User: The target is a DUF4232 domain-containing protein from Micromonospora.

Target sequence: MVTPVRATLAGALALLLLAGATGCRRSRPAPAPGGDPATLGLTVTASQPSYRPGERVELRIRLTNPHAAGCRLSRVAAGGLSVSSLTRDGAAVPPTIGTAHFYRDFGGYLAENLVTVPPKGSVEFTLPADPQGPAGSALTTAAPDGRGGATLTWWPVDRPGAYRVTLRYLRPPASDLPADPCTTATGAGEVRFEVRG

Starting minibinder: MEDYDVDPYDKEAMLAFAREIVKDEEGIKSISVKFSEDRNSYIVTVAYESGSVSQFVFTPSGFIMWRNAPPYKEQ

Computed backbone of the complex, before any changes:
Amino acid sequence: MVTPVRATLAGALALLLLAGATGCRRSRPAPAPGGDPATLGLTVTASQPSYRPGERVELRIRLTNPHAAGCRLSRVAAGGLSVSSLTRDGAAVPPTIGTAHFYRDFGGYLAENLVTVPPKGSVEFTLPADPQGPAGSALTTAAPDGRGGATLTWWPVDRPGAYRVTLRYLRPPASDLPADPCTTATGAGEVRFEVRG
Amino acid sequence: MEDYDVDPYDKEAMLAFAREIVKDEEGIKSISVKFSEDRNSYIVTVAYESGSVSQFVFTPSGFIMWRNAPPYKEQ
Repeated sequence: MVTPVRATLAGALALLLLAGATGCRRSRPAPAPGGDPATLGLTVTASQPSYRPGERVELRIRLTNPHAAGCRLSRVAAGGLSVSSLTRDGAAVPPTIGTAHFYRDFGGYLAENLVTVPPKGSVEFTLPADPQGPAGSALTTAAPDGRGGATLTWWPVDRPGAYRVTLRYLRPPASDLPADPCTTATGAGEVRFEVRG
Repeated sequence: MEDYDVDPYDKEAMLAFAREIVKDEEGIKSISVKFSEDRNSYIVTVAYESGSVSQFVFTPSGFIMWRNAPPYKEQ
């Protein structure tokens, strides 16, 4: 058996994978994009409509290439996915900021995880809040910091309440790859779930 | 982007590595090490007086150092 190169650094931080059709809870597309000519479809669902405190929250993200030509999109949450806002019972929940230093170039890792998505095709990945992780039950995103590492952002989802999460996607830069319709494209999505005590 | 030559299966090596990295930092409350069954390697946690933490973790994809990763807390 050949050693697959599917397991990655982001896999250690934010779990993946295509768990198959997890029975999406809230699988509505995001509202219509804001008029940019290069837009993406972004659908986000929660694995459950309701969680107990300390239970692993898991969001499933689907990116859809709306263009007539194939383009490259991330198969991992790291780098391209960010949280625009998090509310609990209508009140903003602030994030915590941190850093990660990677043994190898984070930008190269992100580029390796851009995959070709055919016209009208999709790619899926997950964004978990892992209660066993360093920040506990928090959705974790990682943005390249320009120095081979990442700025980490933790969005806590541990307290009881009704959560609303707004997500955005922008493809990470990959200077060694030719431009395609998704190079500057953006996507946005929203999901709701509850944590009940 | 320097290679790090630390043995993540050696408790004392991981502690020494973490101590070297944080030697000039202020506000360190404690440094602890614990073997992680999930990672099959040692994890070093540096706790700060502020309530922040840094963690030194080796993963199958390579070495990662989390810095300034405070625990979430209810306010």

Model: All structures and effects on binding described here are computed predictions, not laboratory measurements.

User: The first mutant carries Y4F and N68T. What do the binder's Tyr4, in a loop, and Asn68, on strand 4, touch beforehand, and what happens?

Model: Their contacts are unknown, since the starting binder cannot be placed reliably. The predicted effect is strongly positive, and this mutant becomes the template for further mutations. Thr68 rests against the target's Thr96, Pro134 and Trp154, while Phe4 only grazes its Arg104. Threonine may suit that largely nonpolar patch, though this pair alone cannot assign credit.

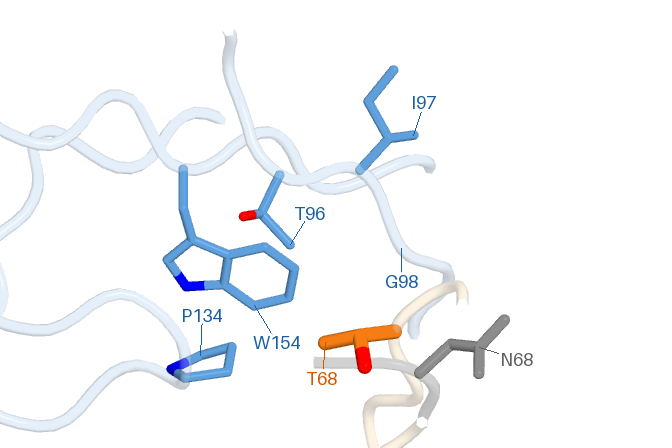
N68T near target Thr96, Pro134 and Trp154, with the old side chain gray, the new one orange and target residues blue. Here and below, any dashes link polar atoms that lie close in one sampled model; the text follows the consensus of the predictions, so the two can differ.

User: What about E37S? The binder's Glu37 sits in a loop and makes no lasting target contact.

Model: Predicted binding is essentially unchanged, so the template stays. Ser37 finds no stable partner either, which probably explains the indifference.

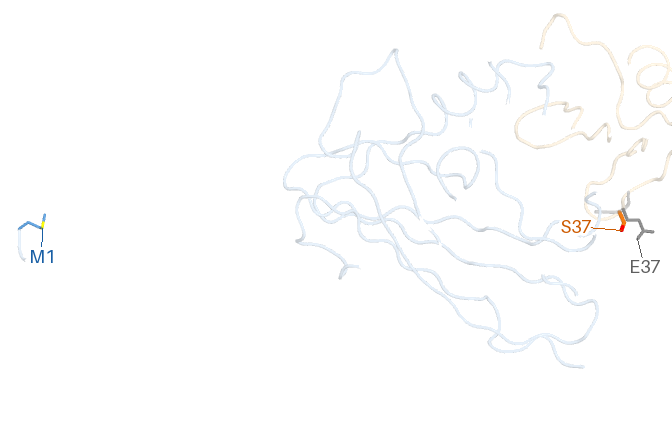
E37S, shown with target Met1.

User: The binder's loop residue Asp3 brushes target Tyr103. How does D3W fare?

Model: It is expected to hurt and is dropped. Trp3 lies more fully against Tyr103, so contacts do not explain the loss. A large hydrophobic ring may be costly on a mostly exposed loop.

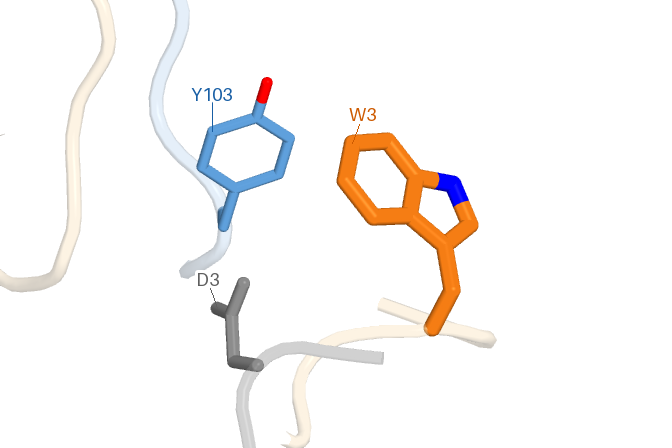
D3W beside target Tyr103, with the old binder laid onto the new pose.

User: F4Y restores the binder's tyrosine where Phe4 grazes target Arg104. What follows?

Model: The calculation favors it, making this the template. Tyr4 settles against target Tyr103, which may outweigh a lost contact between binder Ser61 and target Phe106. Only N68T now separates the template from the start, so that mutation accounts for the earlier gain.

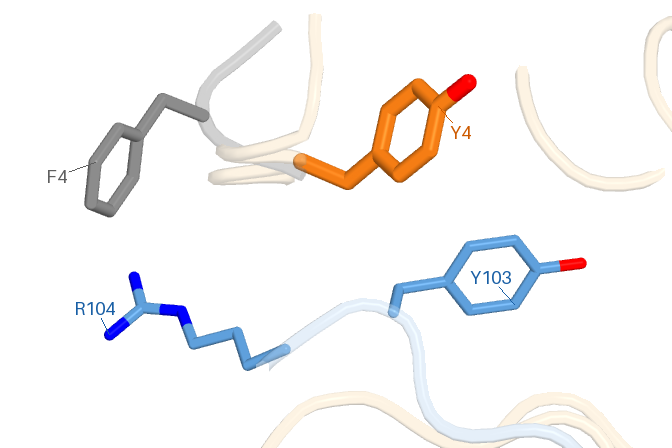
F4Y with target Tyr103 and Arg104.

User: On binder strand 3, Gln55 hydrogen-bonds to the backbone of target Gln132 and touches the adjacent Gly133. What does Q55K do?

Model: It is predicted to diminish binding sharply and is not kept. Lys55 retains the hydrogen bond but loses Gly133. The binder shifts, its Val53 leaving target Pro134 as its Ile43 meets target Gln132. A longer, charged side chain may fit poorly against this target loop.

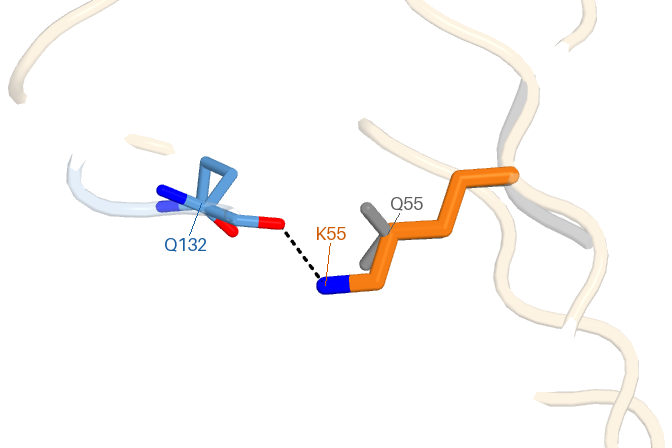
Q55K near target Gln132, with the old binder superimposed on the new pose.

User: Phe58, on the same strand, has no persistent contact with the target. And F58E?

Model: This mutation is expected to help, and it joins the template. Glu58 does not engage the target either, so the contacts offer no explanation. The effect might act through the binder's own fold or surface charge.

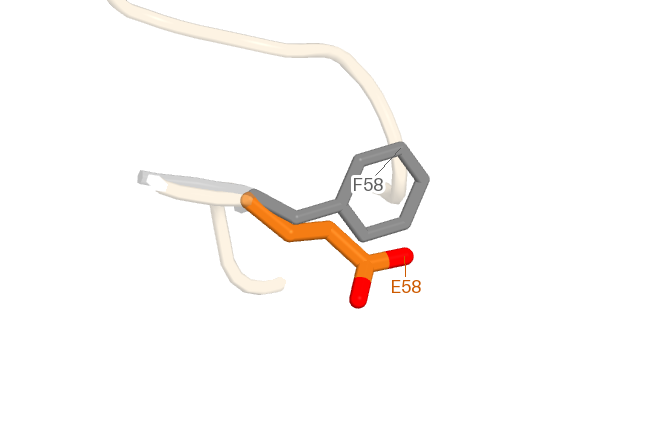
F58E, with no target residue close enough to draw.

User: Arg67 on binder strand 4 reaches three target residues, forming a salt bridge with Asp130, hydrogen-bonding to the Gln132 backbone and leaning on Leu152. What comes of R67S?

Model: The predicted effect is strongly negative, so Arg67 stays. Ser67 touches only target Ala100. The pose moves, and binder Ser36, Arg39 and Ser61 lose their polar links to target Gln132, Asp130 and Tyr109, respectively. Serine presumably lacks the reach and charge to anchor this region.

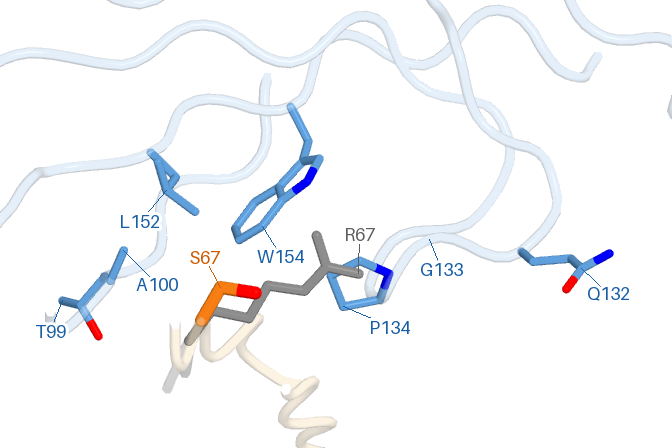
R67S among target Ala100, Gln132, Leu152 and Trp154.

User: Binder Ile64, also on strand 4, contacts target Tyr103 through both its side chain and a backbone hydrogen bond. How about I64L?

Model: It is disfavored by the calculation and set aside. Leu64 preserves the backbone bond but loses the side-chain contact. Isoleucine branches closer to the backbone, which likely suits both the strand and the neighboring ring.

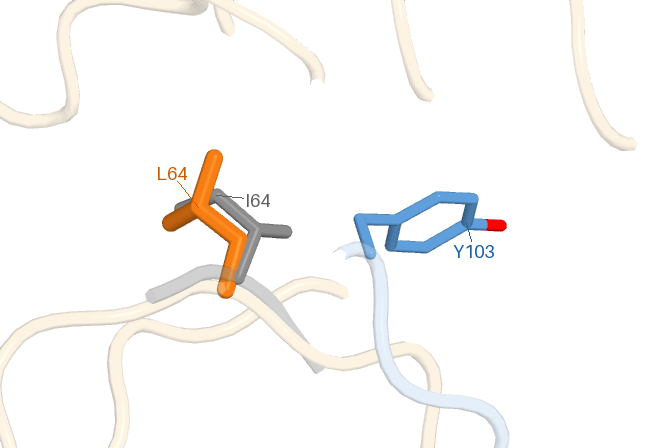
I64L beside target Tyr103.

User: Take R67N with Q75S. Arg67 holds target Asp130, Gln132 and Leu152, while Gln75, at the binder's tail, rests on target Pro94.

Model: Together they are expected to hurt badly, and neither is retained. Asn67 keeps only Leu152, and Ser75 scarcely reaches Pro94. In the altered pose, binder Asp38 meets target Arg56, but binder Ser61 loses its bond to target Tyr109, and binder Ile64 its packing with target Tyr103. The missing salt bridge is a plausible cause, as in R67S, though Q75S may contribute.

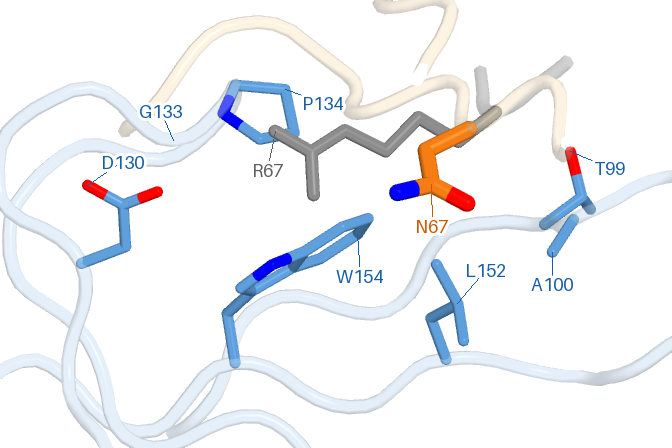
R67N with target Asp130, Leu152 and Trp154.

User: Phe63 on binder strand 4 nestles among the target's Phe102, Arg104 and Tyr109. What is predicted for F63I?

Model: A large negative effect, leaving the template as it is. Ile63 gives up those contacts and takes over the backbone bond to target Tyr103 from binder Ile64, while binder Met65 pairs with target His101. The strand appears to slip by one residue without the ring to hold it in register.

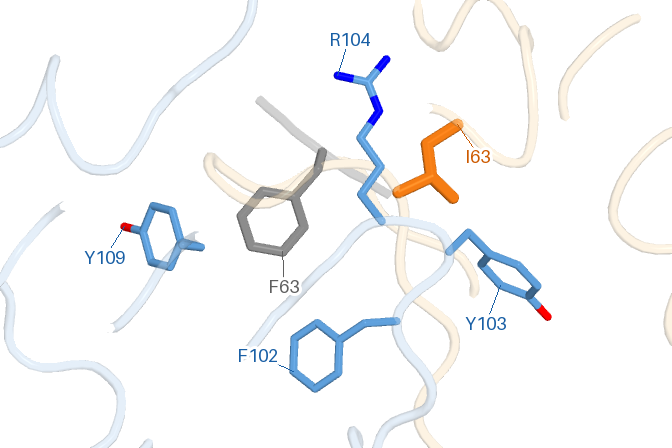
F63I amid target Phe102, Tyr103, Arg104 and Tyr109.

User: How do V57M and T68H do together? In the binder, Val57 on strand 3 has no regular target partner, and Thr68 pairs backbone to backbone with target Thr99.

Model: They are predicted to boost binding, and both enter the template. Met57 stays out of the interface, and His68 keeps the backbone bond. Binder Arg67 and Tyr72 gain contacts with target Ala100 and Pro134, respectively, while binder Ser36 and Gln55 lose hydrogen bonds to target Gln132. The added packing may be responsible, but neither mutation can be credited alone.

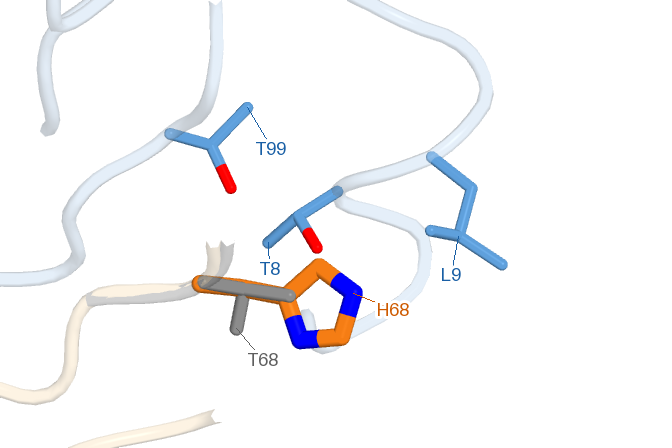
T68H with target Thr8, Leu9 and Thr99, the old binder overlaid on the new pose.

User: Consider D3I with A69L. Binder Asp3 skims target Tyr103, Arg104 and Asp105, and Ala69 on strand 4 sits against target Pro134 and Trp154.

Model: The calculation disfavors the pair, so the template stands. Ile3 only brushes Tyr103, and Leu69 keeps alanine's partners, but the pose changes. Leucine may be too bulky there, or losing Asp3 may matter, as D3W also suggests.

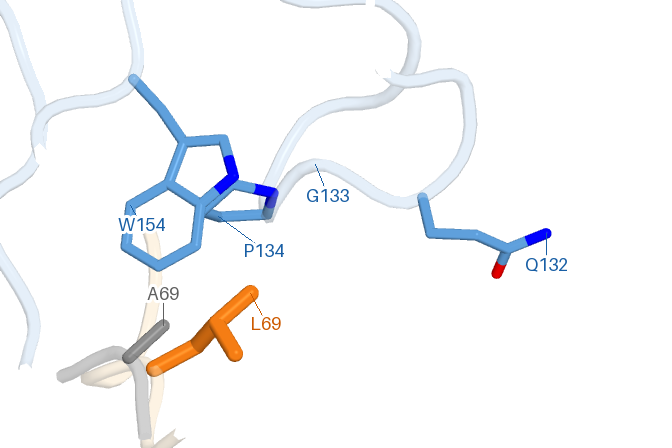
A69L against target Pro134 and Trp154.

User: What if F63V replaces the binder ring lying among target Phe102, Arg104 and Tyr109?

Model: Binding is predicted to diminish greatly, and Phe63 remains. Val63 trades those contacts for a backbone bond to target Tyr103. The binder moves, weakening its hold on target Tyr109, Pro134 and the Tyr103 side chain. As with isoleucine, a smaller branched residue seems unable to fill the aromatic site.

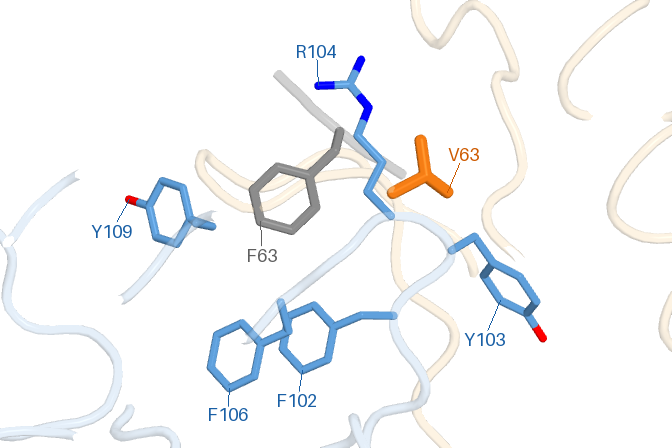
F63V with target Phe102, Tyr103, Arg104 and Tyr109.

User: Glu2, in the binder's opening loop, makes no consistent target contact. Does reversing its charge with E2R matter?

Model: The predicted effect is neutral, and the template keeps Glu2. Arg2 also lacks a lasting partner, so charge here probably matters little.

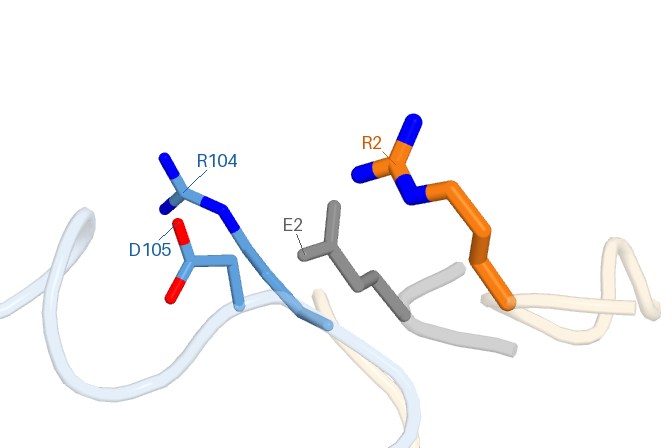
E2R near target Arg104 and Asp105.

User: What about S61L plus H68T? The binder's loop residue Ser61 touches and hydrogen-bonds to target Tyr109, and its His68 pairs with the backbone of target Thr99.

Model: This mutant is expected to hurt and is not carried forward. Leu61 still touches Tyr109 but loses the hydrogen bond, while Thr68 maintains the pairing. The pose shifts, adding a backbone hydrogen bond from binder Gln75 to target Arg159. Losing the serine hydroxyl, the histidine or both could explain the decline.

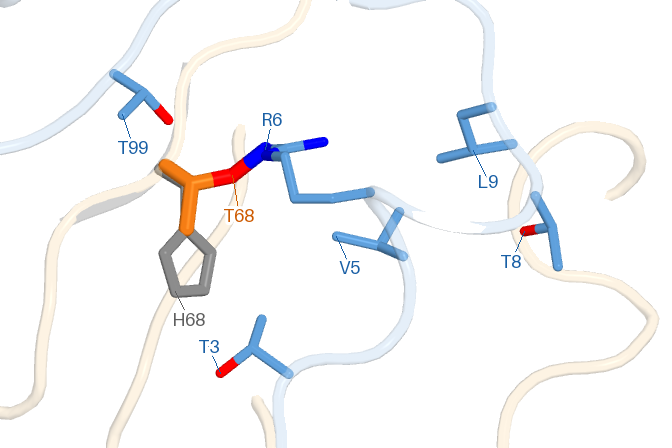
H68T with target Thr99 and residues including Arg6, Thr8 and Leu9.

User: Suppose E2R is combined with Y4P. Binder Glu2 has no fixed partner, and Tyr4 lies against target Tyr103.

Model: That combination is heavily disfavored by the calculation and is discarded. Arg2 grazes target Arg104, and Pro4 still meets Tyr103. However, binder Phe63 leaves target Phe102 and Arg104 to pair with Tyr103, and binder Ser61 loses its hydrogen bond. Since E2R alone is neutral, proline is the likelier cause, perhaps reshaping the loop and displacing the binder.

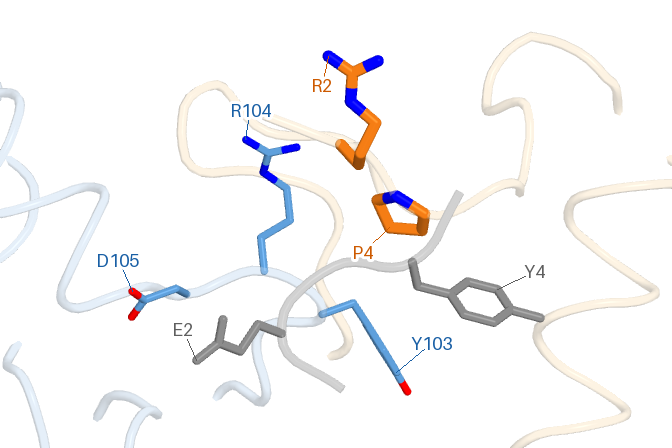
Y4P and E2R beside target Tyr103, Arg104 and Asp105.

User: And I21W with R67Y? Ile21 on binder helix 1 touches target Tyr103. Binder Arg67 lies along target Ala100, Leu152 and Trp154 while bonding to Asp130 and Gln132.

Model: The predicted effect is negative and large, so neither is adopted. Trp21 adds target His101 to its contacts, and Tyr67 keeps the nonpolar partners but loses both polar bonds. The binder shifts, losing its hydrogen bond to target Tyr109 and its Tyr72 contact with target Pro134. Packing alone apparently cannot replace arginine, although the bulk of Trp21 may share the blame.

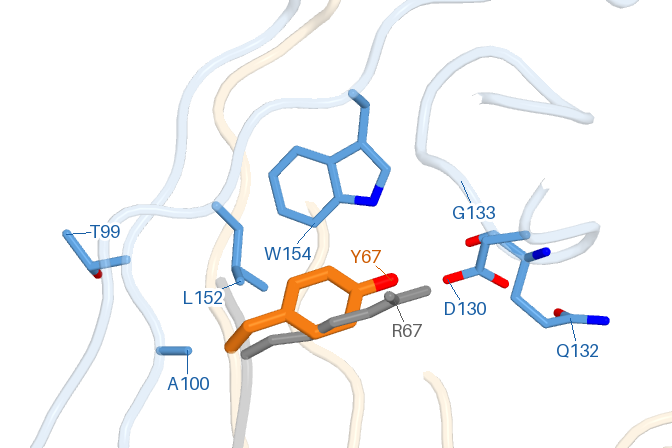
R67Y among target Ala100, Asp130, Gln132, Leu152 and Trp154.

User: Which design ranks highest overall?

Model: The template carrying V57M, F58E and N68H relative to the start. It is predicted to bind far better than the starting design, with a confidently modelled interface.

Its sequence: MEDYDVDPYDKEAMLAFAREIVKDEEGIKSISVKFSEDRNSYIVTVAYESGSVSQFMETPSGFIMWRHAPPYKEQ

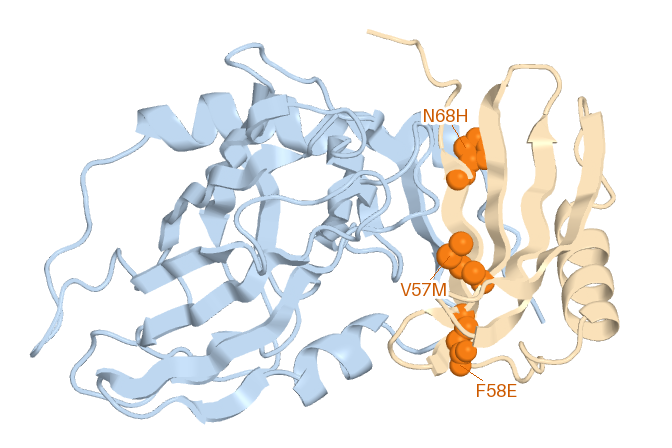
The whole final complex, with the target pale blue, the binder pale orange and side chains that differ from the start as orange spheres.

User: What does this target want from a binder?

Model: The predictions favor a strand that pairs with the target's own, joining the backbones of binder Ile64, Trp66 and His68 to target Tyr103, His101 and Thr99. Two binder side chains appear to anchor it. One is an aromatic ring at 63, among target Phe102, Arg104 and Tyr109. The other is arginine at 67, which combines nonpolar packing with bonds to target Asp130 and Gln132.

Elsewhere on the binder, they favor Tyr4 and Ile64 against target Tyr103, glutamine at 55, and threonine or histidine over asparagine at 68. Small residues at 61 and 69 also look preferable, though that evidence comes from paired mutations. Away from the interface, glutamate is favored at 58, while positions 2 and 37 tolerate the single changes tried.

The calculations argue against shrinking the binder's Phe63, replacing its Arg67, putting lysine at 55 or leucine at 64, and probably against proline at 4 or a hydrophobic residue at 3.